User: The target is a Hyphomicrobiales response regulator, of the kind with a CheY-like receiver domain and a winged-helix DNA-binding domain.

Target sequence, possibly a single domain: MNTMPLNGLHVLVLEDEFLIAMDVEDLCREQGAASVSIVRNFNDLRAFADVRIDAAVLDVMLSGTPTFDFAKELREQNVPFVFATGHADDAQMFSEFSGVEVVGKPFAGPDLIRALEAAIASSRDIRLHSSP

Starting nanobody, numbered sequentially along the chain: QVQLVESGGGLVQAGDSLTLSCAASGRIDSNYIAGWFRQHPGKEREFVASINLGSGSIYYADSVKGRFTISRDDVKNMVYLQMNSLKPEDTAVYYCAARRRRSSTGDDQPYIYWGQGTQVTVSS

Computed backbone of the complex, before any changes:
């Protein structure tokens, strides 16, 4: 018996198109997420400073601002994340993010969920092999 | 197939209230997300409000929070946008939209159904 991949998790979605963000919310809740927080710009992200973030879905651009610096912060904190973007085929764009899941828009629901599962599994493996 | 028809638009004064209605010819049920968008002259269509008909989650654009309320009537297959404290900058063509929720087992992107729009004009 498999536990839902997002069971009990608090998911952050950085996406400025609300209908796409709602799709991601539905997919995450369908897989057990306890909460989904949708952020359209980095000013709103400051309002979520005290929100628990267990996993994230990031577009590469959030209202004209790249999300790569935030992605680096998530990586430093061992928070799993995926990119969901229309730029998925641009290998140079993701050169600093080797091994990070990138899902192309338009995406199918199973593809997004599989990418999140992979990101979460990779984060757990890092924690298991890390000192202490 | 779903067809969406907006109604309730018109000319009003700043500070007035207006309720837009969206009638669906096909069934929109708990598997849908419904919403309202608007288009100002010469600009791209922008998000106004959405309601997830399954979970009940509601979102508003910052420019309308506290003034607009989205709601639904499942029996009548209707979605509403109550617009209070209208401003001249709310002048736009308002579009109802609906789409099926994406599923973790689905293999295609859901089609977005759009209405033809209803004009709202707010004079100062």
């Amino acid at each position: 018996m498999n536990t839902m991949p997002l069971n009990g998790l608090h998911v952050l979605v950085l996406e400025d198109e609300f209908l796409i963000a709602m799709d991601v919310e539905d997919l995450c809740r369908e897989q057990g997420a306890a909460s989904v927080s949708i952020v359209r710009n980095f000013n709103d992200l400051r309002a979520f400073a005290d929100v628990r973030i267990d996993a994230a879905v990031l577009d590469v651009m959030l209202s004209g601002t790249p999300t790569f610096d935030f992605a680096k912060e998530l990586r430093e904190q061992n928070v799993p994340f995926v990119f969901a973007t229309g730029h998925a085929d641009d290998a140079q764009m993701f050169s600093e993010f080797s091994g990070v899941e990138v899902v192309g828009k338009p995406f199918a629901g199973p593809d997004l969920i599989r990418a999140l599962e992979a990101a979460i599994a990779s984060s757990r493996d890092i924690r298991l092999h890390s000192s202490p | 197939q779903v067809q969406l028809v907006e109604s309730g638009g018109g000319l009003v004064q700043a500070g007035d209230s207006l309720t837009l209605s969206c009638a669906a010819s096909g069934r929109i049920d708990s598997n849908y997300i419904a919403g309202w968008f608007r288009q100002h002259p010469g600009k791209e269509r922008e998000f106004v409000a959405s309601i997830n008909l399954g979970s009940g989650s509601i979102y508003y654009a910052d420019s309308v929070k506290g003034r607009f309320t989205i709601s639904r009537d499942d029996v009548k297959n209707m979605v509403y946008l109550q617009m209070n404290s209208l401003k001249p900058e709310d002048t736009a063509v308002y579009y109802c939209a609906a789409r099926r929720r994406r599923s973790s087992t689905g293999d295609d992107q859901p089609y977005i159904y759009w209405g033809q729009g209803t004009q709202v004009t707010v004079s100062s």

Advisor: All structures and binding outcomes here are predictions from modeled complexes, not measurements.

User: What does Ser57Asn in the nanobody's CDR2 do?

Advisor: It is predicted to impair binding. Neither the starting design nor this variant has a dependable modeled position on the target, so contacts cannot explain the difference. The starting design remains the running best.

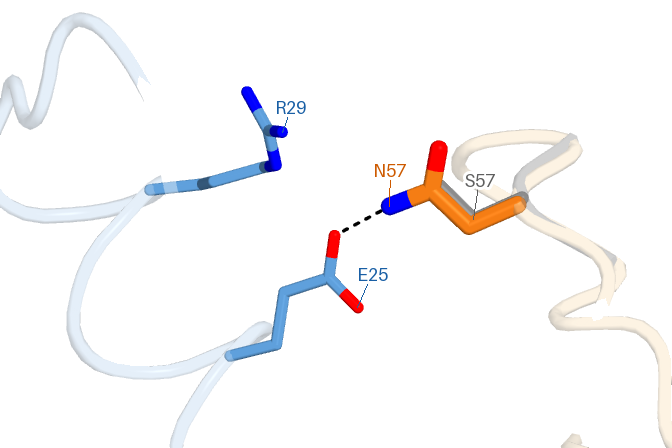
Ser57Asn with target Glu25 and Arg29, the old side chain in gray, the new one in orange and target residues in blue. Here and below, any dashes link polar atoms that lie close in one sampled model; the description keeps to bonds found in a majority of the models.

User: And Arg102Ala, in CDR3?

Advisor: This edit is predicted to improve binding, and it gives the running best. The previously uncertain complex now has a credible arrangement, in which Ala102 hydrogen-bonds through its backbone to target Asp23 and rests against target Phe107. A small side chain probably lets the loop come closer than a long arginine allows.

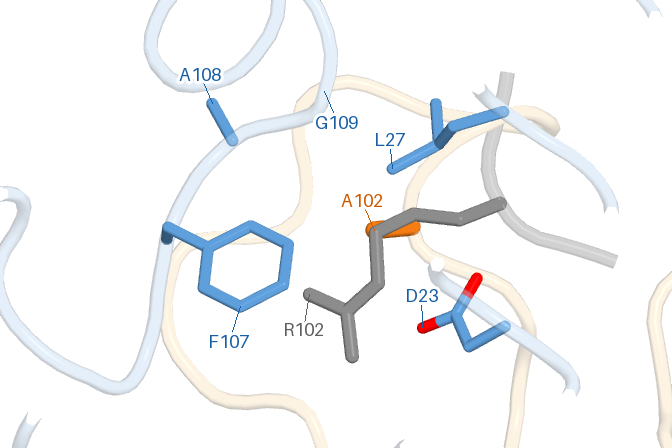
Arg102Ala with target Asp23, Leu27, Phe107, Ala108 and Gly109.

User: What if that alanine is changed again, with Ala102Asn?

Advisor: The variant is predicted to impair binding. Asparagine keeps the backbone bond to target Asp23, adds a further hydrogen bond to it, and lies against that residue and target Gly109. However, the contact with target Phe107 goes, as does one between binder Arg99 and target Ile20. The polar gain apparently fails to repay the lost packing, and Ala102 stays.

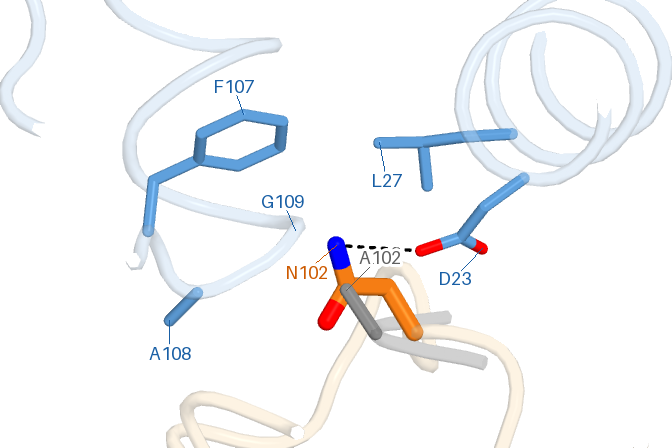
Ala102Asn with target Asp23, Leu27, Phe107, Ala108 and Gly109.

User: How does Ser57Phe fare?

Advisor: It is predicted to impair binding severely. In the running best, Ser57 only grazes target Met22, and with phenylalanine the complex can no longer be placed reliably. A rigid, nonpolar ring may be a poor match for the charged surface around target Glu25. The edit is dropped.

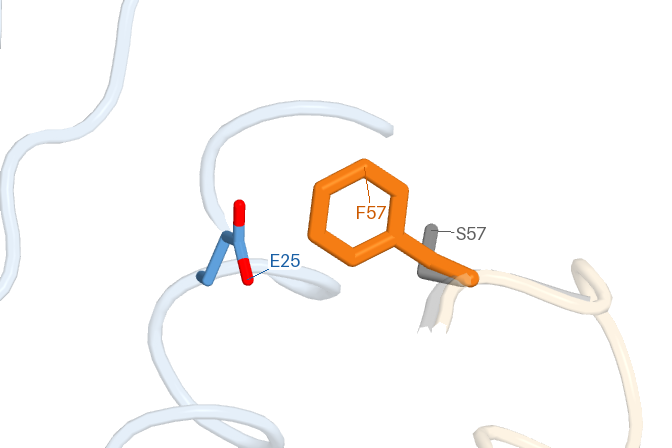
Ser57Phe with target Glu25, the variant laid onto the earlier design's pose.

User: What about Ala102Tyr?

Advisor: Tyrosine here is predicted to impair binding greatly. Alanine's backbone bond to target Asp23 and its contact with target Phe107 give way to an uncertain complex. Since arginine, asparagine and tyrosine all fare worse than alanine, limited room is the likeliest explanation, and alanine is retained.

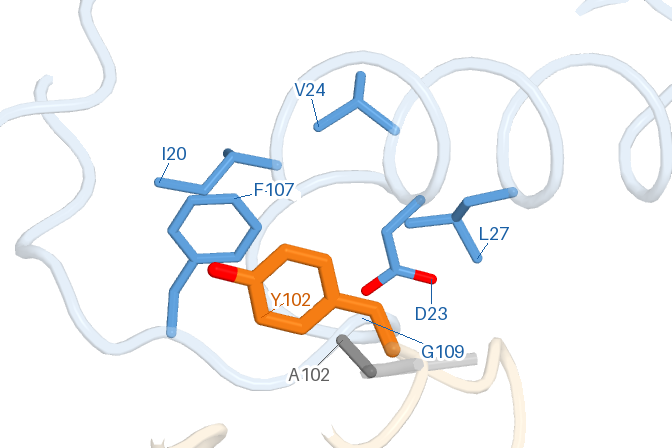
Ala102Tyr with target Ile20, Asp23, Val24, Leu27, Phe107 and Gly109.

User: Back in CDR2, what does Asn52Arg do?

Advisor: It is predicted to impair binding sharply. Asn52 hydrogen-bonds to target Asp26, whereas the arginine variant has no trustworthy docking arrangement. Although a positive charge might seem suited to an aspartate, arginine may simply be too long for a gap that asparagine already spans. Asn52 stays.

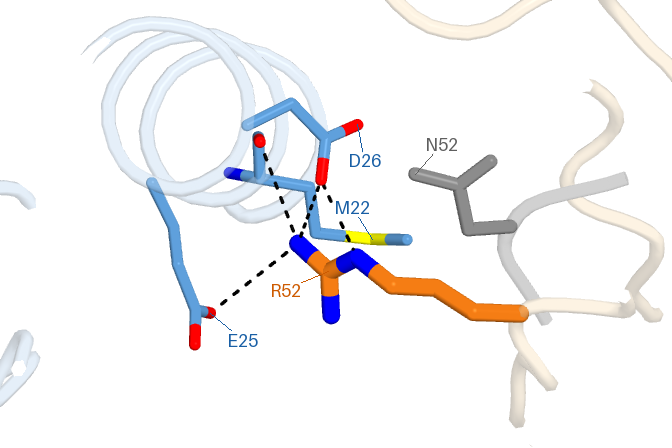
Asn52Arg with target Met22, Glu25 and Asp26.

User: And Ser50Tyr, in the same loop?

Advisor: This too is predicted to impair binding by a wide margin. Ser50 lightly brushes target Phe18, Leu19 and Met22, and with tyrosine the modeled placement becomes unreliable. Light contact need not mean spare room, and the ring may crowd this hydrophobic patch. The running best keeps serine.

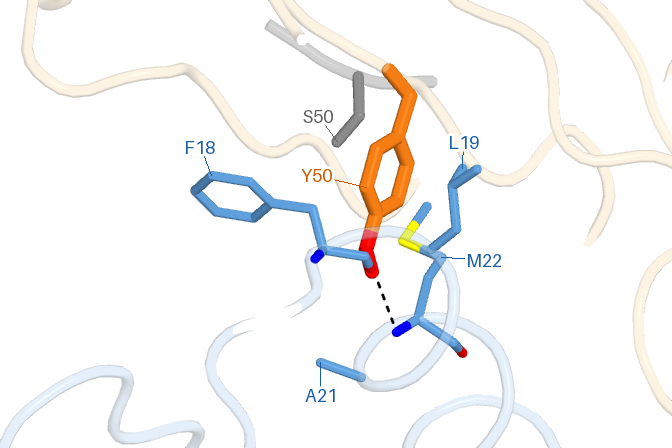
Ser50Tyr with target Phe18, Leu19, Ala21 and Met22.

User: What happens with Arg99Leu in CDR3?

Advisor: The edit is predicted to improve binding and joins Ala102 in the running best. Arg99 lies against target Leu19 and Ile20 and forms a salt bridge with target Asp23. Leucine gives up the bridge but contacts all three residues, while binder Ser104 gains a hydrogen bond to target Glu30. A compact hydrophobic side chain seems to suit this partly nonpolar spot better than a charged one.

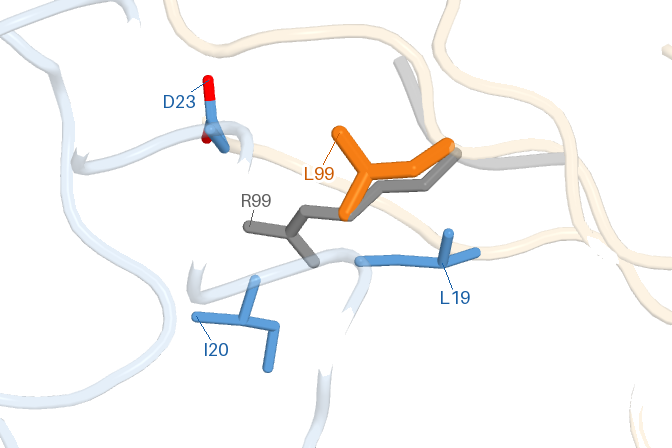
Arg99Leu with target Leu19, Ile20 and Asp23.

User: What does Ser57Arg do on that background?

Advisor: It is predicted to improve binding, so it is carried forward. Where serine hardly reaches target Met22, arginine forms a salt bridge with target Glu25. It also lies against target Arg29, bringing like charges close, but the bridge appears to outweigh that cost. Asparagine and phenylalanine, tried in earlier backgrounds, offer no such charge pairing.

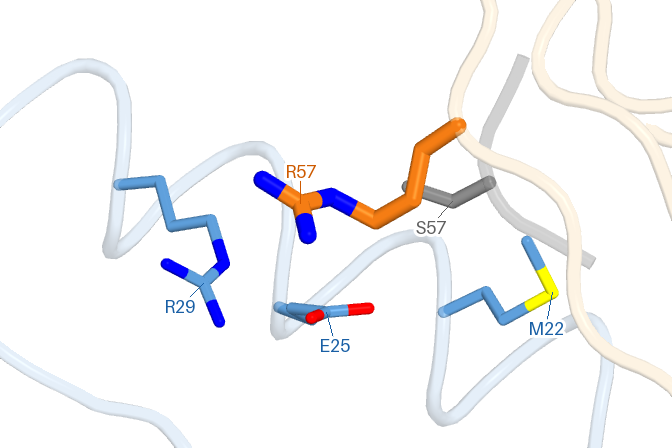
Ser57Arg with target Met22, Glu25 and Arg29.

User: How about Gly106Ser in CDR3?

Advisor: This variant is predicted to impair binding and is not kept. Glycine skims target Ala108 and Pro110, and serine adds only a faint contact with target Gly109. Elsewhere, binder Arg57 and Ser104 gain packing with target Glu25 and Gln31, respectively, while binder Gln109 loses its contact with target Phe107. That loss might matter, but these mixed changes give no clear explanation.

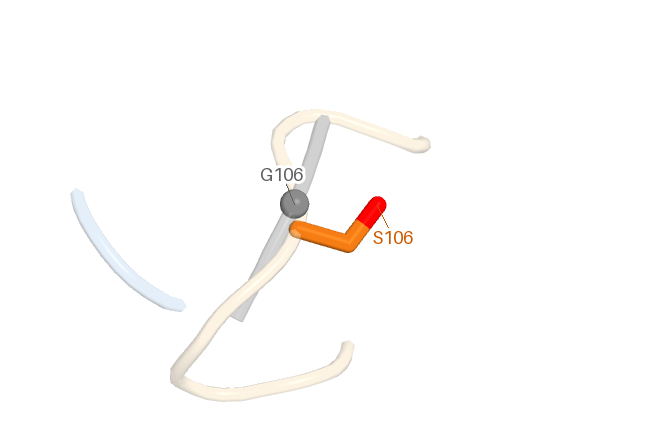
Gly106Ser, with no target residue close enough to be drawn.

User: And Gln109Leu, further along CDR3?

Advisor: Leucine is predicted to improve binding, and this variant becomes the running best. Glutamine hydrogen-bonds to the backbone of target Pro106 and contacts both that proline and target Phe107. Leucine loses the bond but covers target Pro106, Phe107 and Ala108, and binder Pro110 now meets target Pro106 as well. This nonpolar target loop seems to favor broader hydrophobic contact over the polar link.

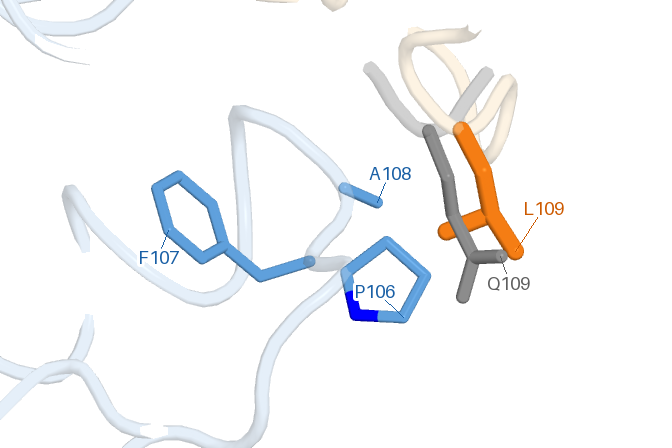
Gln109Leu with target Pro106, Phe107 and Ala108.

User: What does Thr105Tyr do in CDR3?

Advisor: Predicted binding is essentially unchanged. Threonine just reaches target Pro110, and tyrosine makes only glancing contact with that residue and target Gln31. Binder Phe47 gains a contact with target Arg40, without evident benefit. Position 105 probably lies at the rim of the interface, and threonine stays.

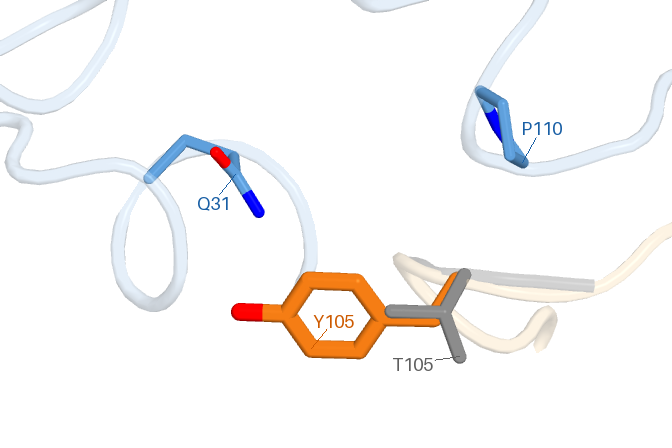
Thr105Tyr with target Gln31 and Pro110.

User: What about Asn52Tyr?

Advisor: It is predicted to impair binding. Tyrosine hydrogen-bonds to target Glu25 and the backbone of target Met22, and leans on Met22 and target Asp26, but asparagine's hydrogen bond to Asp26 is lost. Together with the arginine result, this suggests that a short, well-placed polar group matters more here than extra contacts. Asn52 is retained.

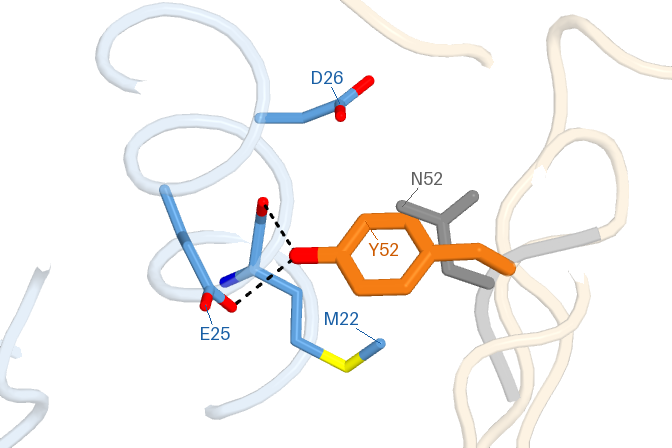
Asn52Tyr with target Met22, Glu25 and Asp26.

User: And Asp107Leu in CDR3?

Advisor: It makes little difference to predicted binding. Both side chains only graze target Ala108, so leucine probably finds little surface to bury. Binder Ile112 picks up a contact with target Leu19, but the running best stays as it is.

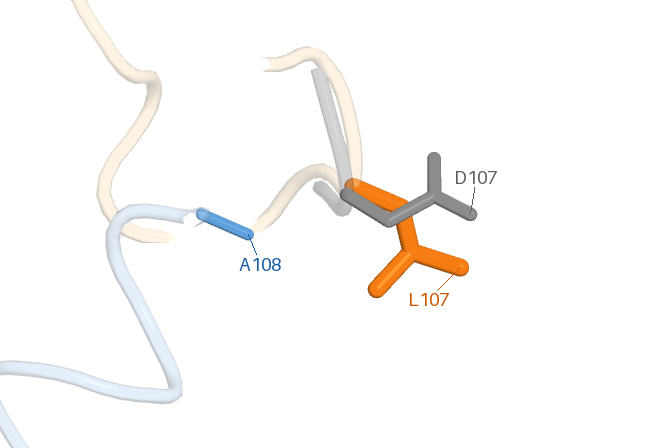
Asp107Leu with target Ala108.

User: How does Gly106Ser fare now that the binder carries Leu109?

Advisor: This time predicted binding stays about level. Glycine and serine both skim target Ala108, Gly109 and Pro110. Binder Ile112 gains contact with target Leu19, while binder Ser104 loses its hydrogen bond to target Glu30. The earlier penalty may depend on the neighboring residues, but serine helps in neither background, so glycine remains.

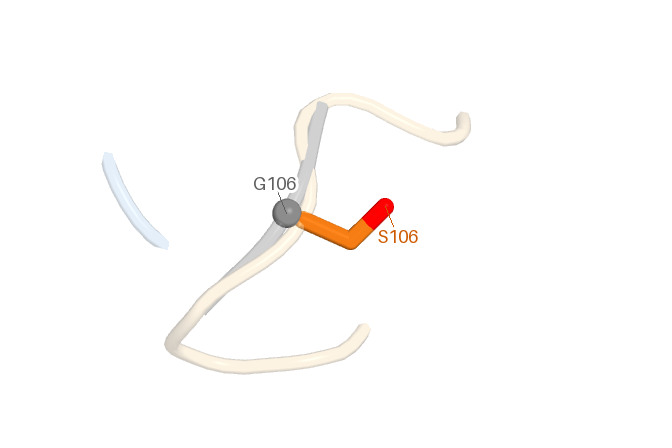
Gly106Ser, with no target residue near enough to be drawn.

User: What happens with Arg101Tyr in CDR3?

Advisor: The edit is predicted to impair binding drastically. Arg101 lies along target Asp26 and forms salt bridges with it and target Glu30. With tyrosine, the complex has no reliable arrangement. A neutral ring presumably cannot replace a long, positive side chain between these acids, and arginine stays.

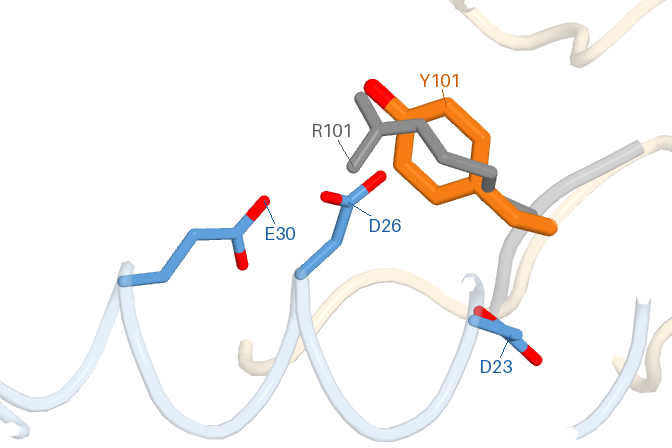
Arg101Tyr with target Asp23, Asp26 and Glu30.

User: What about Asp107Phe?

Advisor: Predicted binding is about the same. Aspartate hardly reaches target Ala108, whereas phenylalanine settles against it and target Pro110, and binder Ile112 meets target Leu19. However, binder Ser103 loses its backbone-to-backbone hydrogen bond with target Gly109, and binder Ser104 loses its bond to target Glu30. The gains and losses may cancel, and the edit is not adopted.

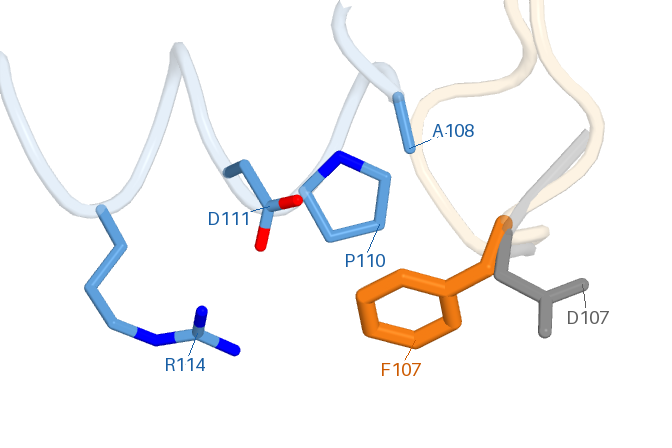
Asp107Phe with target Ala108, Pro110, Asp111 and Arg114.

User: And Arg101His?

Advisor: Histidine is predicted to impair binding heavily, so arginine is kept. It contacts target Asp23 and hydrogen-bonds to target Asp26, but the salt bridges to Asp26 and target Glu30 disappear. Binder Ser103 also loses its backbone bond to target Gly109, though binder Ile112 gains contact with target Leu19. Histidine is short and mostly neutral, so this result, like the tyrosine one, points to a need for charge and reach.

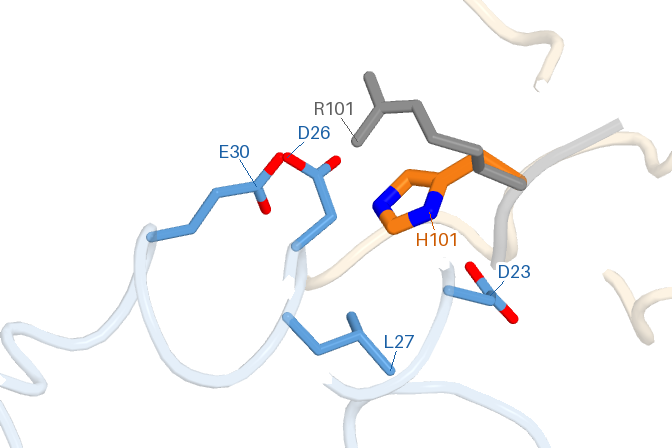
Arg101His with target Asp23, Asp26, Leu27 and Glu30.

User: Which design is best overall?

Advisor: The one combining Ser57Arg, Arg99Leu, Arg102Ala and Gln109Leu. It is predicted to bind far better than the starting design, although its modeled interface is only moderately certain.

Final sequence: QVQLVESGGGLVQAGDSLTLSCAASGRIDSNYIAGWFRQHPGKEREFVASINLGSGRIYYADSVKGRFTISRDDVKNMVYLQMNSLKPEDTAVYYCAALRRASSTGDDLPYIYWGQGTQVTVSS

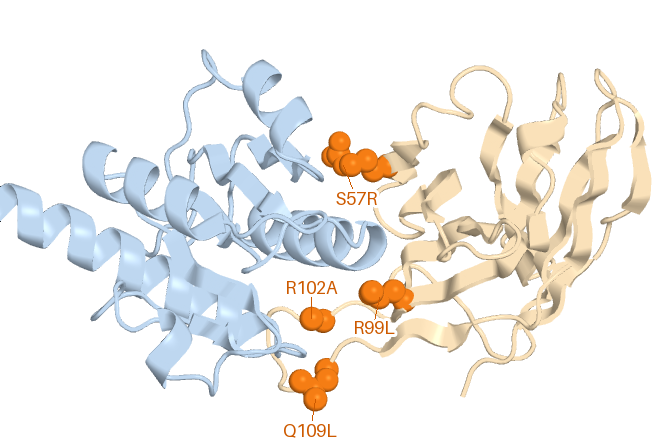
The whole final complex, with the target in pale blue, the binder in pale orange and the side chains that differ from the start as orange spheres.

User: So what does this target want from a binder?

Advisor: The predictions favor a binder that matches both the acidic and the nonpolar parts of the helix running from target Phe18 to Gln31. For the acids, they favor arginine at binder position 101 to pair with Asp26 and Glu30, arginine at 57 to reach Glu25, and a short asparagine at 52 to hydrogen-bond to Asp26.

For the nonpolar surfaces, they favor leucine at binder position 99 against target Leu19, and leucine at 109 against the target's Pro106 to Ala108 loop. Binder Ile33, Phe37, Phe47 and Tyr59 together also cover target Phe18, Leu19 and Met22, though no variant tests them.

Small side chains are preferred at binder positions 50 and 102. In the final model, Ser50 sits against target Met22, while Ala102 touches target Leu27 and bonds through its backbone to target Asp23. Beside it, binder Ser103 and Ser104 hydrogen-bond to target Gly109 and Glu30, respectively.

The predictions argue against bulk at binder positions 50, 52 and 102, phenylalanine at 57, and losing the positive charge at 101. The larger side chains tried at 105 to 107 bring no predicted gain, and extra contacts alone are no guarantee of a better design.